Interviewer: The target is a YhcH/YjgK/YiaL family protein from Muribaculaceae: MIIGKLSDTQSVERLHPLFRDAFEWLRANAATAHVAGISPVVLKEGKLWANVETPQMKAREEQVLEVHRKYIDIHVPVDKVEVMGYLPTSSLKQVREAYDANRDIAFYTDAPMAYVTIQPGEFAIVTPEDAHAPIIGEGEVKKICVKVECGY

The starting minibinder is: MKKFKIRIKLENGETKDITLKASDDESKSYRPDGTMIFVYKKDGKWYLMAQYSNGKQSTKEVEPGEKVYEVDLKTLEIKRIK

Predicted complex (target, then binder):
Amino acid sequence: MIIGKLSDTQSVERLHPLFRDAFEWLRANAATAHVAGISPVVLKEGKLWANVETPQMKAREEQVLEVHRKYIDIHVPVDKVEVMGYLPTSSLKQVREAYDANRDIAFYTDAPMAYVTIQPGEFAIVTPEDAHAPIIGEGEVKKICVKVECGY
Amino acid sequence: MKKFKIRIKLENGETKDITLKASDDESKSYRPDGTMIFVYKKDGKWYLMAQYSNGKQSTKEVEPGEKVYEVDLKTLEIKRIK
Repeated sequence: MIIGKLSDTQSVERLHPLFRDAFEWLRANAATAHVAGISPVVLKEGKLWANVETPQMKAREEQVLEVHRKYIDIHVPVDKVEVMGYLPTSSLKQVREAYDANRDIAFYTDAPMAYVTIQPGEFAIVTPEDAHAPIIGEGEVKKICVKVECGY
Repeated sequence: MKKFKIRIKLENGETKDITLKASDDESKSYRPDGTMIFVYKKDGKWYLMAQYSNGKQSTKEVEPGEKVYEVDLKTLEIKRIK
């Protein structure tokens, strides 16, 4: 899991061929994407798109860990803090829902090893090696989740 | 504000009823089990969209108010049920 600022992504952009396009779009659009109400925003079909979301957040104890295998997530809260739980995928032991290739998701009831605070103007990159418990907090959050196809 | 009544059909067959409130300038989403449910206005019409984590999606034109739309999380099928 990588956490940083949208204004400072030079090093992170070297980690994946599509990250430059993702972070350029996020810097230009994240603050206003919810006004237009367009979702998804497709940048490269099947490879790179942005979901513009307003989910209801959950209490820490209500949220479970999720894992993807085909896509990397970039989580960007827009109007308030998102708390996210973290555990390495290799540490998972308690399956709630087995991996579903049709949806690219699995769920686990393991306890996160850490909870991180992601503020507006920040991002969290979540790979298939990172189990994450997203949208922890109170009320609704305006957020963006960018999906990036795993390389090669 | 417009109200949209949605029944979520979970993979286990159980259902959950939600109401999303949106305006011309403010779309709303709901995220059951990692699936994004999204209500928005485009070109004067309202739409309900459901998307899996891999980007597979379905969209249906919907009407606000007392009409009820079901989203099947197994299939992404969206249909009016009331």

Designer: All structures and binding effects here are computed, and none has been tested experimentally.

Interviewer: The first trial is E11P. The binder's loop residue E11 forms a salt bridge with target R103 but sits near the like-charged D100. What happens?

Designer: Predicted affinity is higher, so this becomes the parent, the design to beat. Proline only grazes R103, which now pairs with binder D33. Relieving repulsion from D100 probably helps.

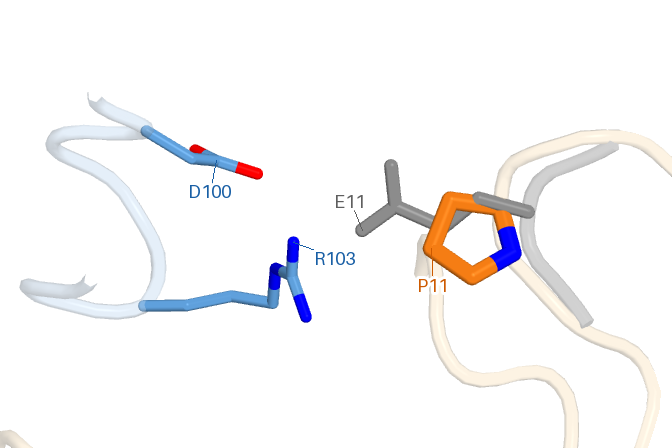
E11P beside target D100 and R103, with the old side chain gray, the new one orange and target residues blue. In every panel, a dashed line is a polar contact in that particular model; only those that persist from model to model count as bonds in the text.

Interviewer: What about N54L? This loop asparagine rests against target Y71, R103 and D104 and hydrogen-bonds to the N102 backbone.

Designer: It is predicted to bind far worse, with no reliable placement on the target. Leucine's side chain cannot hydrogen-bond, which may matter in this polar spot.

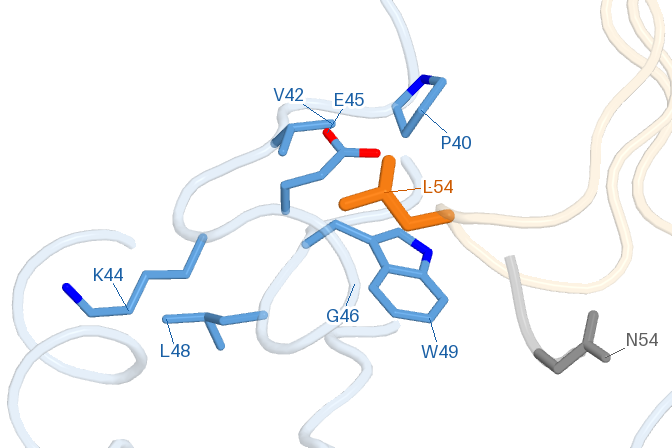
N54L overlaid on the parent's pose, with target P40, V42, L48 and W49.

Interviewer: And D33I? Loop residue D33 lies near target E97, touches F107, and holds R103 by a salt bridge and a backbone hydrogen bond.

Designer: Predicted affinity is much lower, and the binding mode is uncertain. A branched, hydrophobic side chain may fit this charged neighborhood poorly.

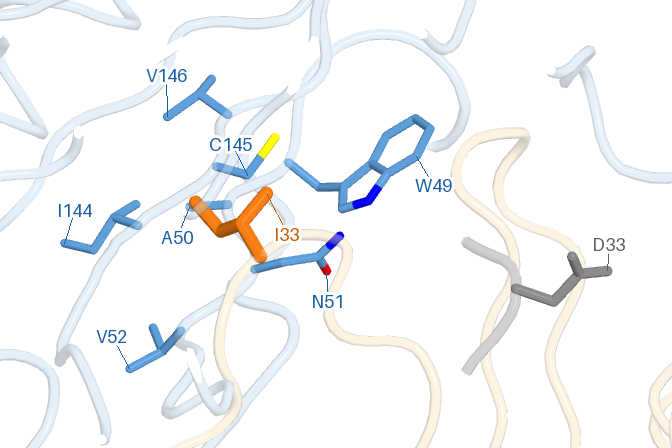
D33I overlaid on the parent's pose, with target W49, N51, V52 and I144.

Interviewer: D33N/N54Q puts amides at both of those positions flanking target R103. How does it fare?

Designer: The pair is predicted to bind much worse, without a dependable pose. Polarity alone seems insufficient, though the two effects cannot be separated.

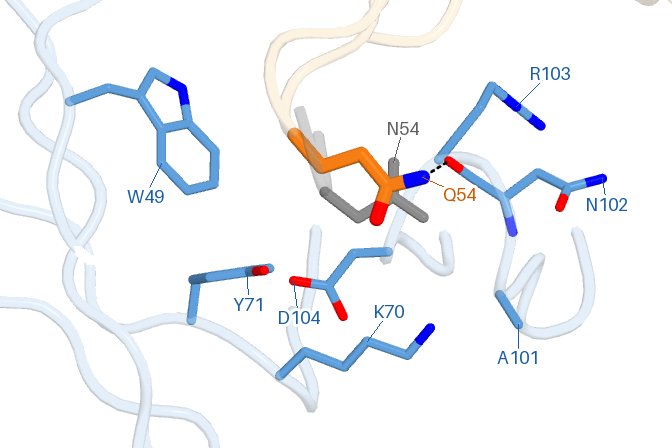
N54Q with target Y71, N102, R103 and D104.

Interviewer: Next is Y52Q/L73Q. Strand residue Y52 lies against target N102 and R103, while loop residue L73 just brushes R103.

Designer: Predicted affinity is far lower. No convincing complex emerges, so contacts cannot say which substitution is responsible.

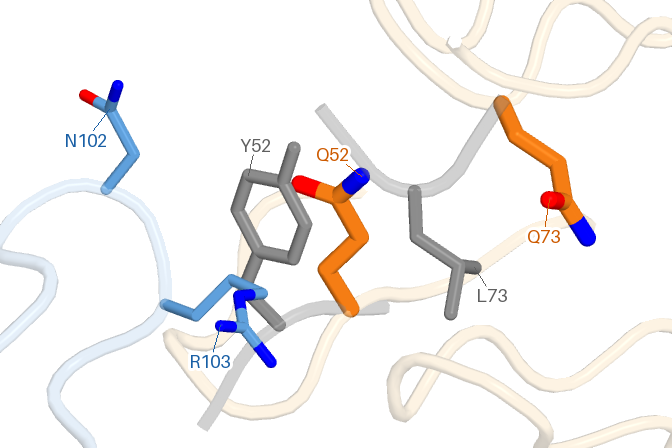
Y52Q/L73Q with target N102 and R103.

Interviewer: What if only that tyrosine changes, as Y52E?

Designer: This is predicted to bind far worse. Glutamate leaves target N102 but forms a salt bridge with R103, and binder D33 gains one with target R96. These attractive-looking contacts do not explain the loss.

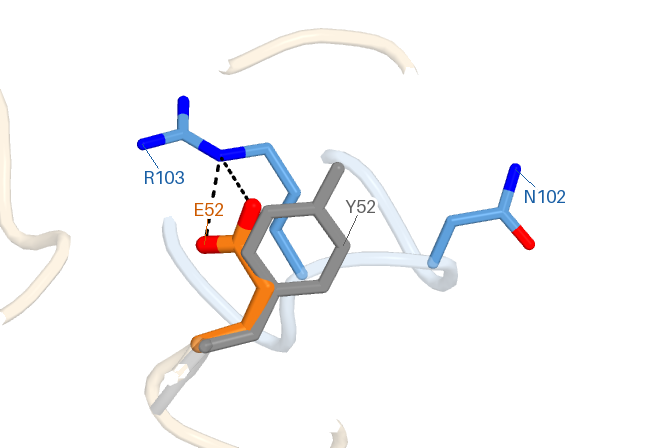
Y52E with target N102 and R103.

Interviewer: Now F38K/S53N. Strand residue F38 touches target I38 and S39, and loop residue S53 hydrogen-bonds through its backbone to target R103 and K147.

Designer: The pair is predicted to bind better and becomes the parent. K38 stays against S39 and hydrogen-bonds to the target's V52 backbone. N53 adds hydrogen bonds to target H68 and D104, although binder N54 loses some packing. The added polar contacts may help, but neither substitution is isolated.

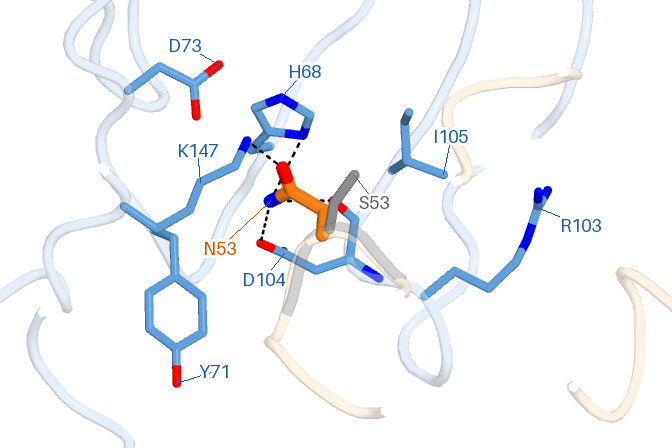
S53N with target H68, R103, D104 and K147.

Interviewer: How about D25Y/N54V? Loop residue D25 shares a backbone hydrogen bond with target A36, and N54 contacts Y71 and the N102 backbone.

Designer: Predicted affinity is much lower. Y25 merely skims target H34 through G37, while V54 lies against Y71, N102 and D104. Both positions lose their hydrogen bonds, and either loss could be costly.

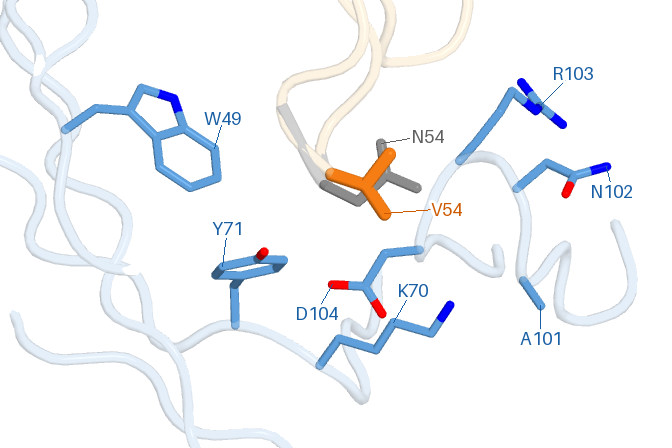
N54V with target Y71, N102, R103 and D104.

Interviewer: What does Y40F do to a strand residue in only faint contact with target S39?

Designer: Predicted affinity is essentially unchanged, and the parent stays. Phenylalanine makes no lasting contact, so the hydroxyl probably contributes little.

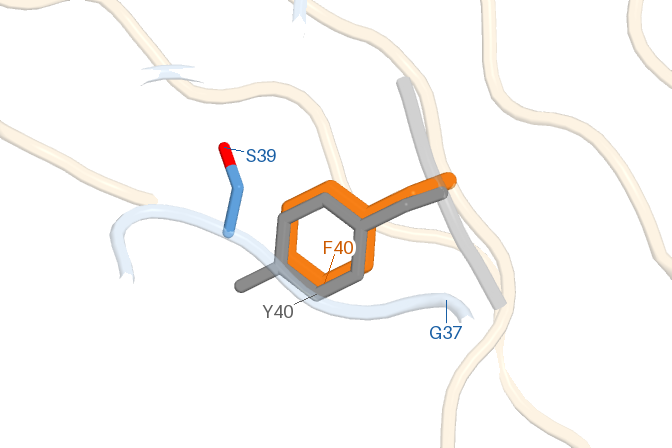
Y40F with target G37 and S39.

Interviewer: Consider M36K/N53Y. Strand residue M36 rests on target N51 and E53, while binder N53 hydrogen-bonds to H68, R103, D104 and K147.

Designer: It is predicted to bind far worse, and its placement is unreliable. Tyrosine might crowd its site, or lysine might replace methionine's packing poorly.

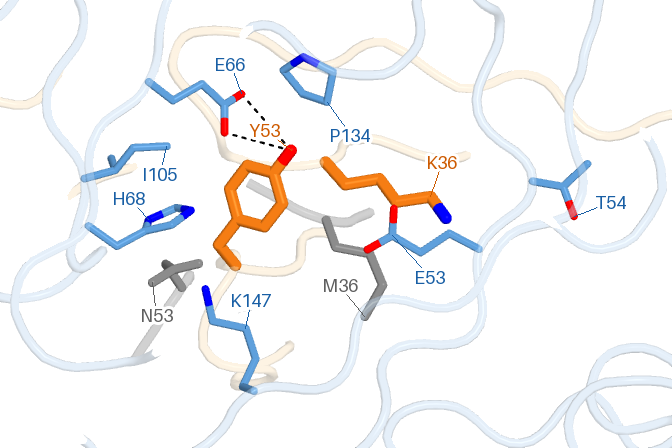
M36K/N53Y with target E53, H68, I105 and K147.

Interviewer: Y52D again replaces the ring lying against target N102 and R103. What is the result?

Designer: Predicted affinity is about level, so the parent remains. Aspartate still touches R103, and binder N54 gains a hydrogen bond to the target's A101 backbone, while N53 loses its bond to H68. The ring seems dispensable. Why aspartate is tolerated when glutamate is not is unclear, and their parents differ.

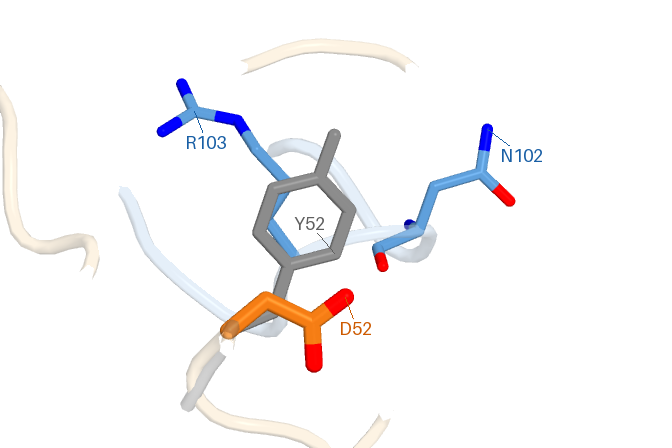
Y52D with target N102 and R103.

Interviewer: And K28Q/D33S? Strand residue K28 forms a salt bridge with target E140, as D33 does with R103.

Designer: The pair is predicted to bind about equally well and is not kept. Q28 hydrogen-bonds to E140, and S33 retains the backbone bond to R103. Neither salt bridge appears essential when small or polar replacements preserve hydrogen bonding.

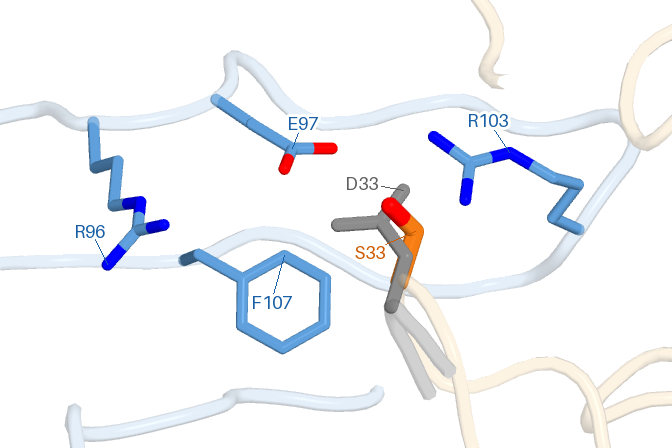
D33S with target R96, E97, R103 and F107.

Interviewer: S29R/R31E alters that same strand. S29 hydrogen-bonds with target T54, while R31 pairs with E53 near the like-charged K147.

Designer: Predicted affinity is far lower. R29 forms salt bridges with target E53 and E66, and E31 forms one with K58 but sits near E66. The T54 bonds vanish, as do binder E26's bridge to target K142 and K28's packing on E140. The new pairings probably come at the cost of displacing the strand.

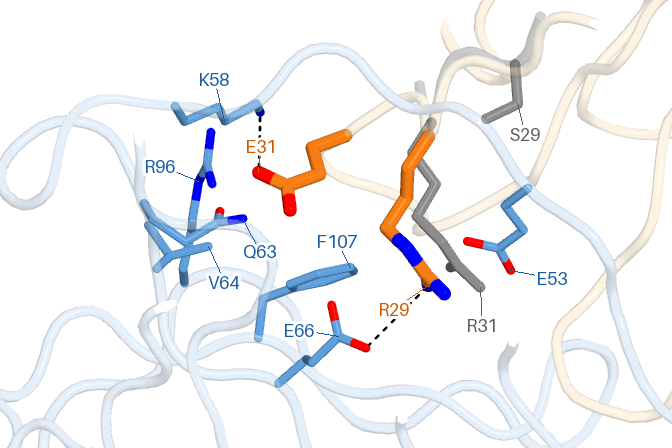
S29R/R31E with the parent overlaid on the new pose, showing target E53, K58 and E66.

Interviewer: What about D33V/K38L? D33 holds target R103, and K38 contacts S39 and the V52 backbone.

Designer: It is predicted to bind much worse, with no trustworthy pose. Both side chains turn hydrophobic where they had polar partners, and either could be the cause.

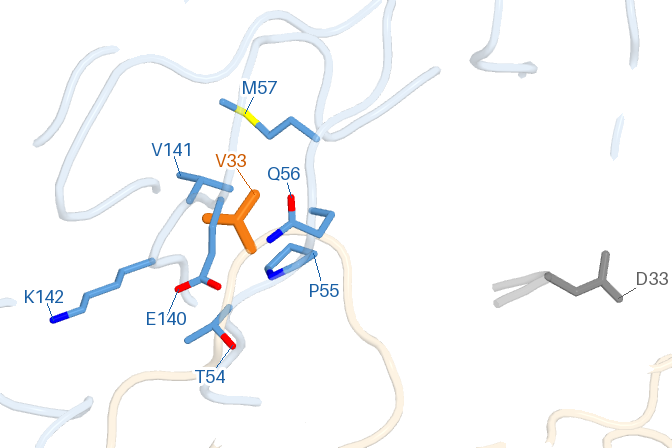
D33V overlaid on the parent's pose, with target T54, P55, E140 and K142.

Interviewer: And S29E alone, replacing the serine bonded to target T54?

Designer: Predicted affinity is much lower. Glutamate keeps a bond to the T54 backbone and touches P55, but presses against the like-charged E53. Binder E26 and K28 lose the same contacts as with S29R/R31E. Since both charges fare poorly, size may matter alongside repulsion.

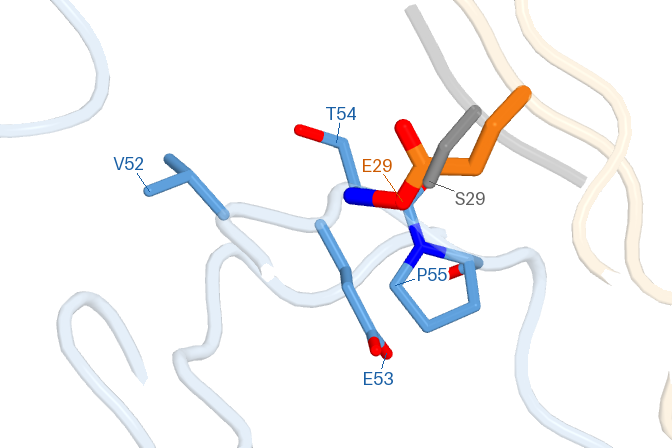
S29E with target V52, E53, T54 and P55.

Interviewer: Then comes G34V/M36L. Loop residue G34 hardly reaches target I105 and F107, and M36 rests on N51 and E53.

Designer: The pair is predicted to bind far worse. Valine now contacts R103, I105 and F107, and leucine retains methionine's partners, but binder Q51 loses its hydrogen bond to target W49. Perhaps the loop needs glycine's flexibility, though leucine could also be responsible.

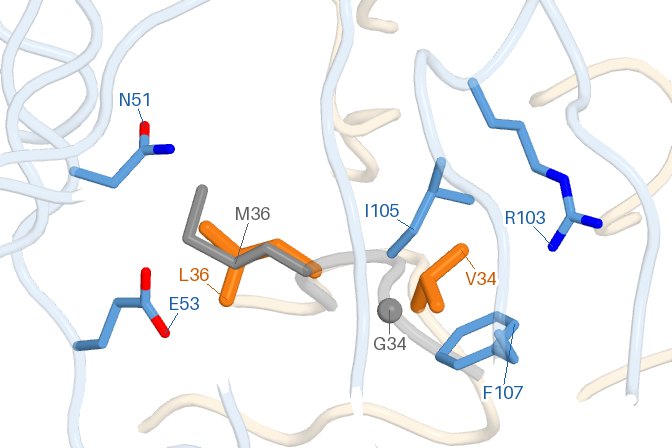
G34V/M36L with target N51, E53, R103, I105 and F107.

Interviewer: How does P32A/N53S fare? Strand residue P32 has no steady target contact, while N53 bonds to target H68, R103, D104 and K147.

Designer: Predicted affinity is higher, and it becomes the parent. A32 also stays clear of the target, and the restored serine keeps just backbone bonds to R103 and K147. Binder D33 now packs against F107, and N54 regains packing and a backbone bond with R103. Both loops may settle better, but neither substitution can take sole credit.

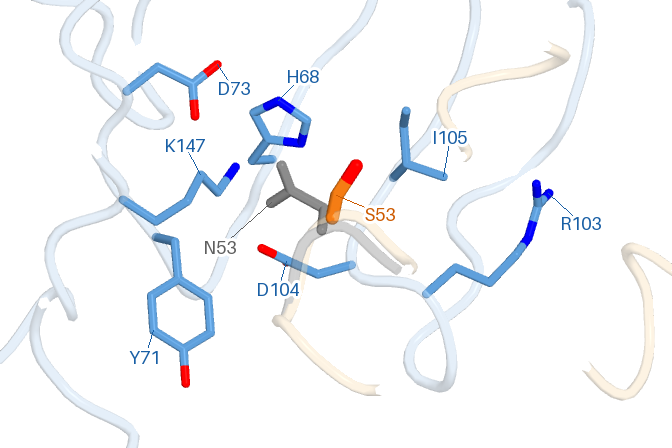
N53S with target H68, R103, D104 and K147.

Interviewer: Which design is best overall?

Designer: That one, which carries E11P/P32A/F38K. It is predicted to bind far better than the start, with a confidently modeled interface. Its sequence is: MKKFKIRIKLPNGETKDITLKASDDESKSYRADGTMIKVYKKDGKWYLMAQYSNGKQSTKEVEPGEKVYEVDLKTLEIKRIK

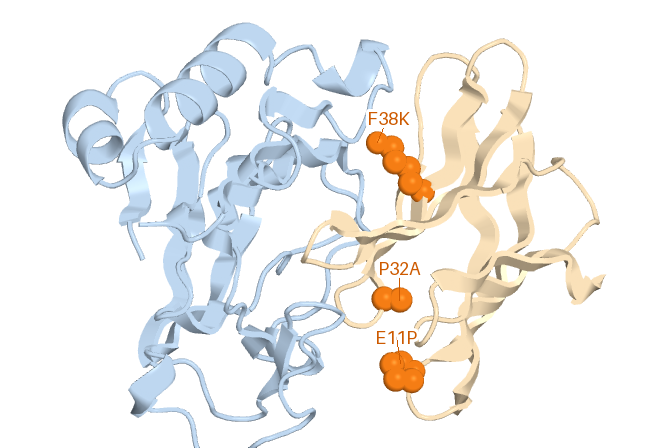
The final complex, with the target pale blue, the binder pale orange and side chains that differ from the start as orange spheres.

Interviewer: What does this target want from a binder?

Designer: The predictions favor a largely polar interface gathered around target R103, which binder D33, Y52, S53 and N54 all contact. They favor a small polar residue at binder position 33, serine or asparagine at 53, and asparagine at 54. Position 52 accepts tyrosine or aspartate, and proline beats glutamate at 11.

Along the target's N51 to T54 stretch, they favor keeping the binder's small S29, positive R31, flexible M36 and hydrogen-bonding K38. Binder E26 and K28 meet target K142 and E140, with glutamine apparently tolerated at 28. A32 and G34 belong to the favored design, though the evidence for them, as for positions 28, 31, 36 and 38, comes from paired substitutions.

The predictions disfavor hydrophobic replacements at 33 and 54, long charged side chains at 29, and glutamate at 52. Here, an added salt bridge or extra packing does not by itself bring higher predicted affinity.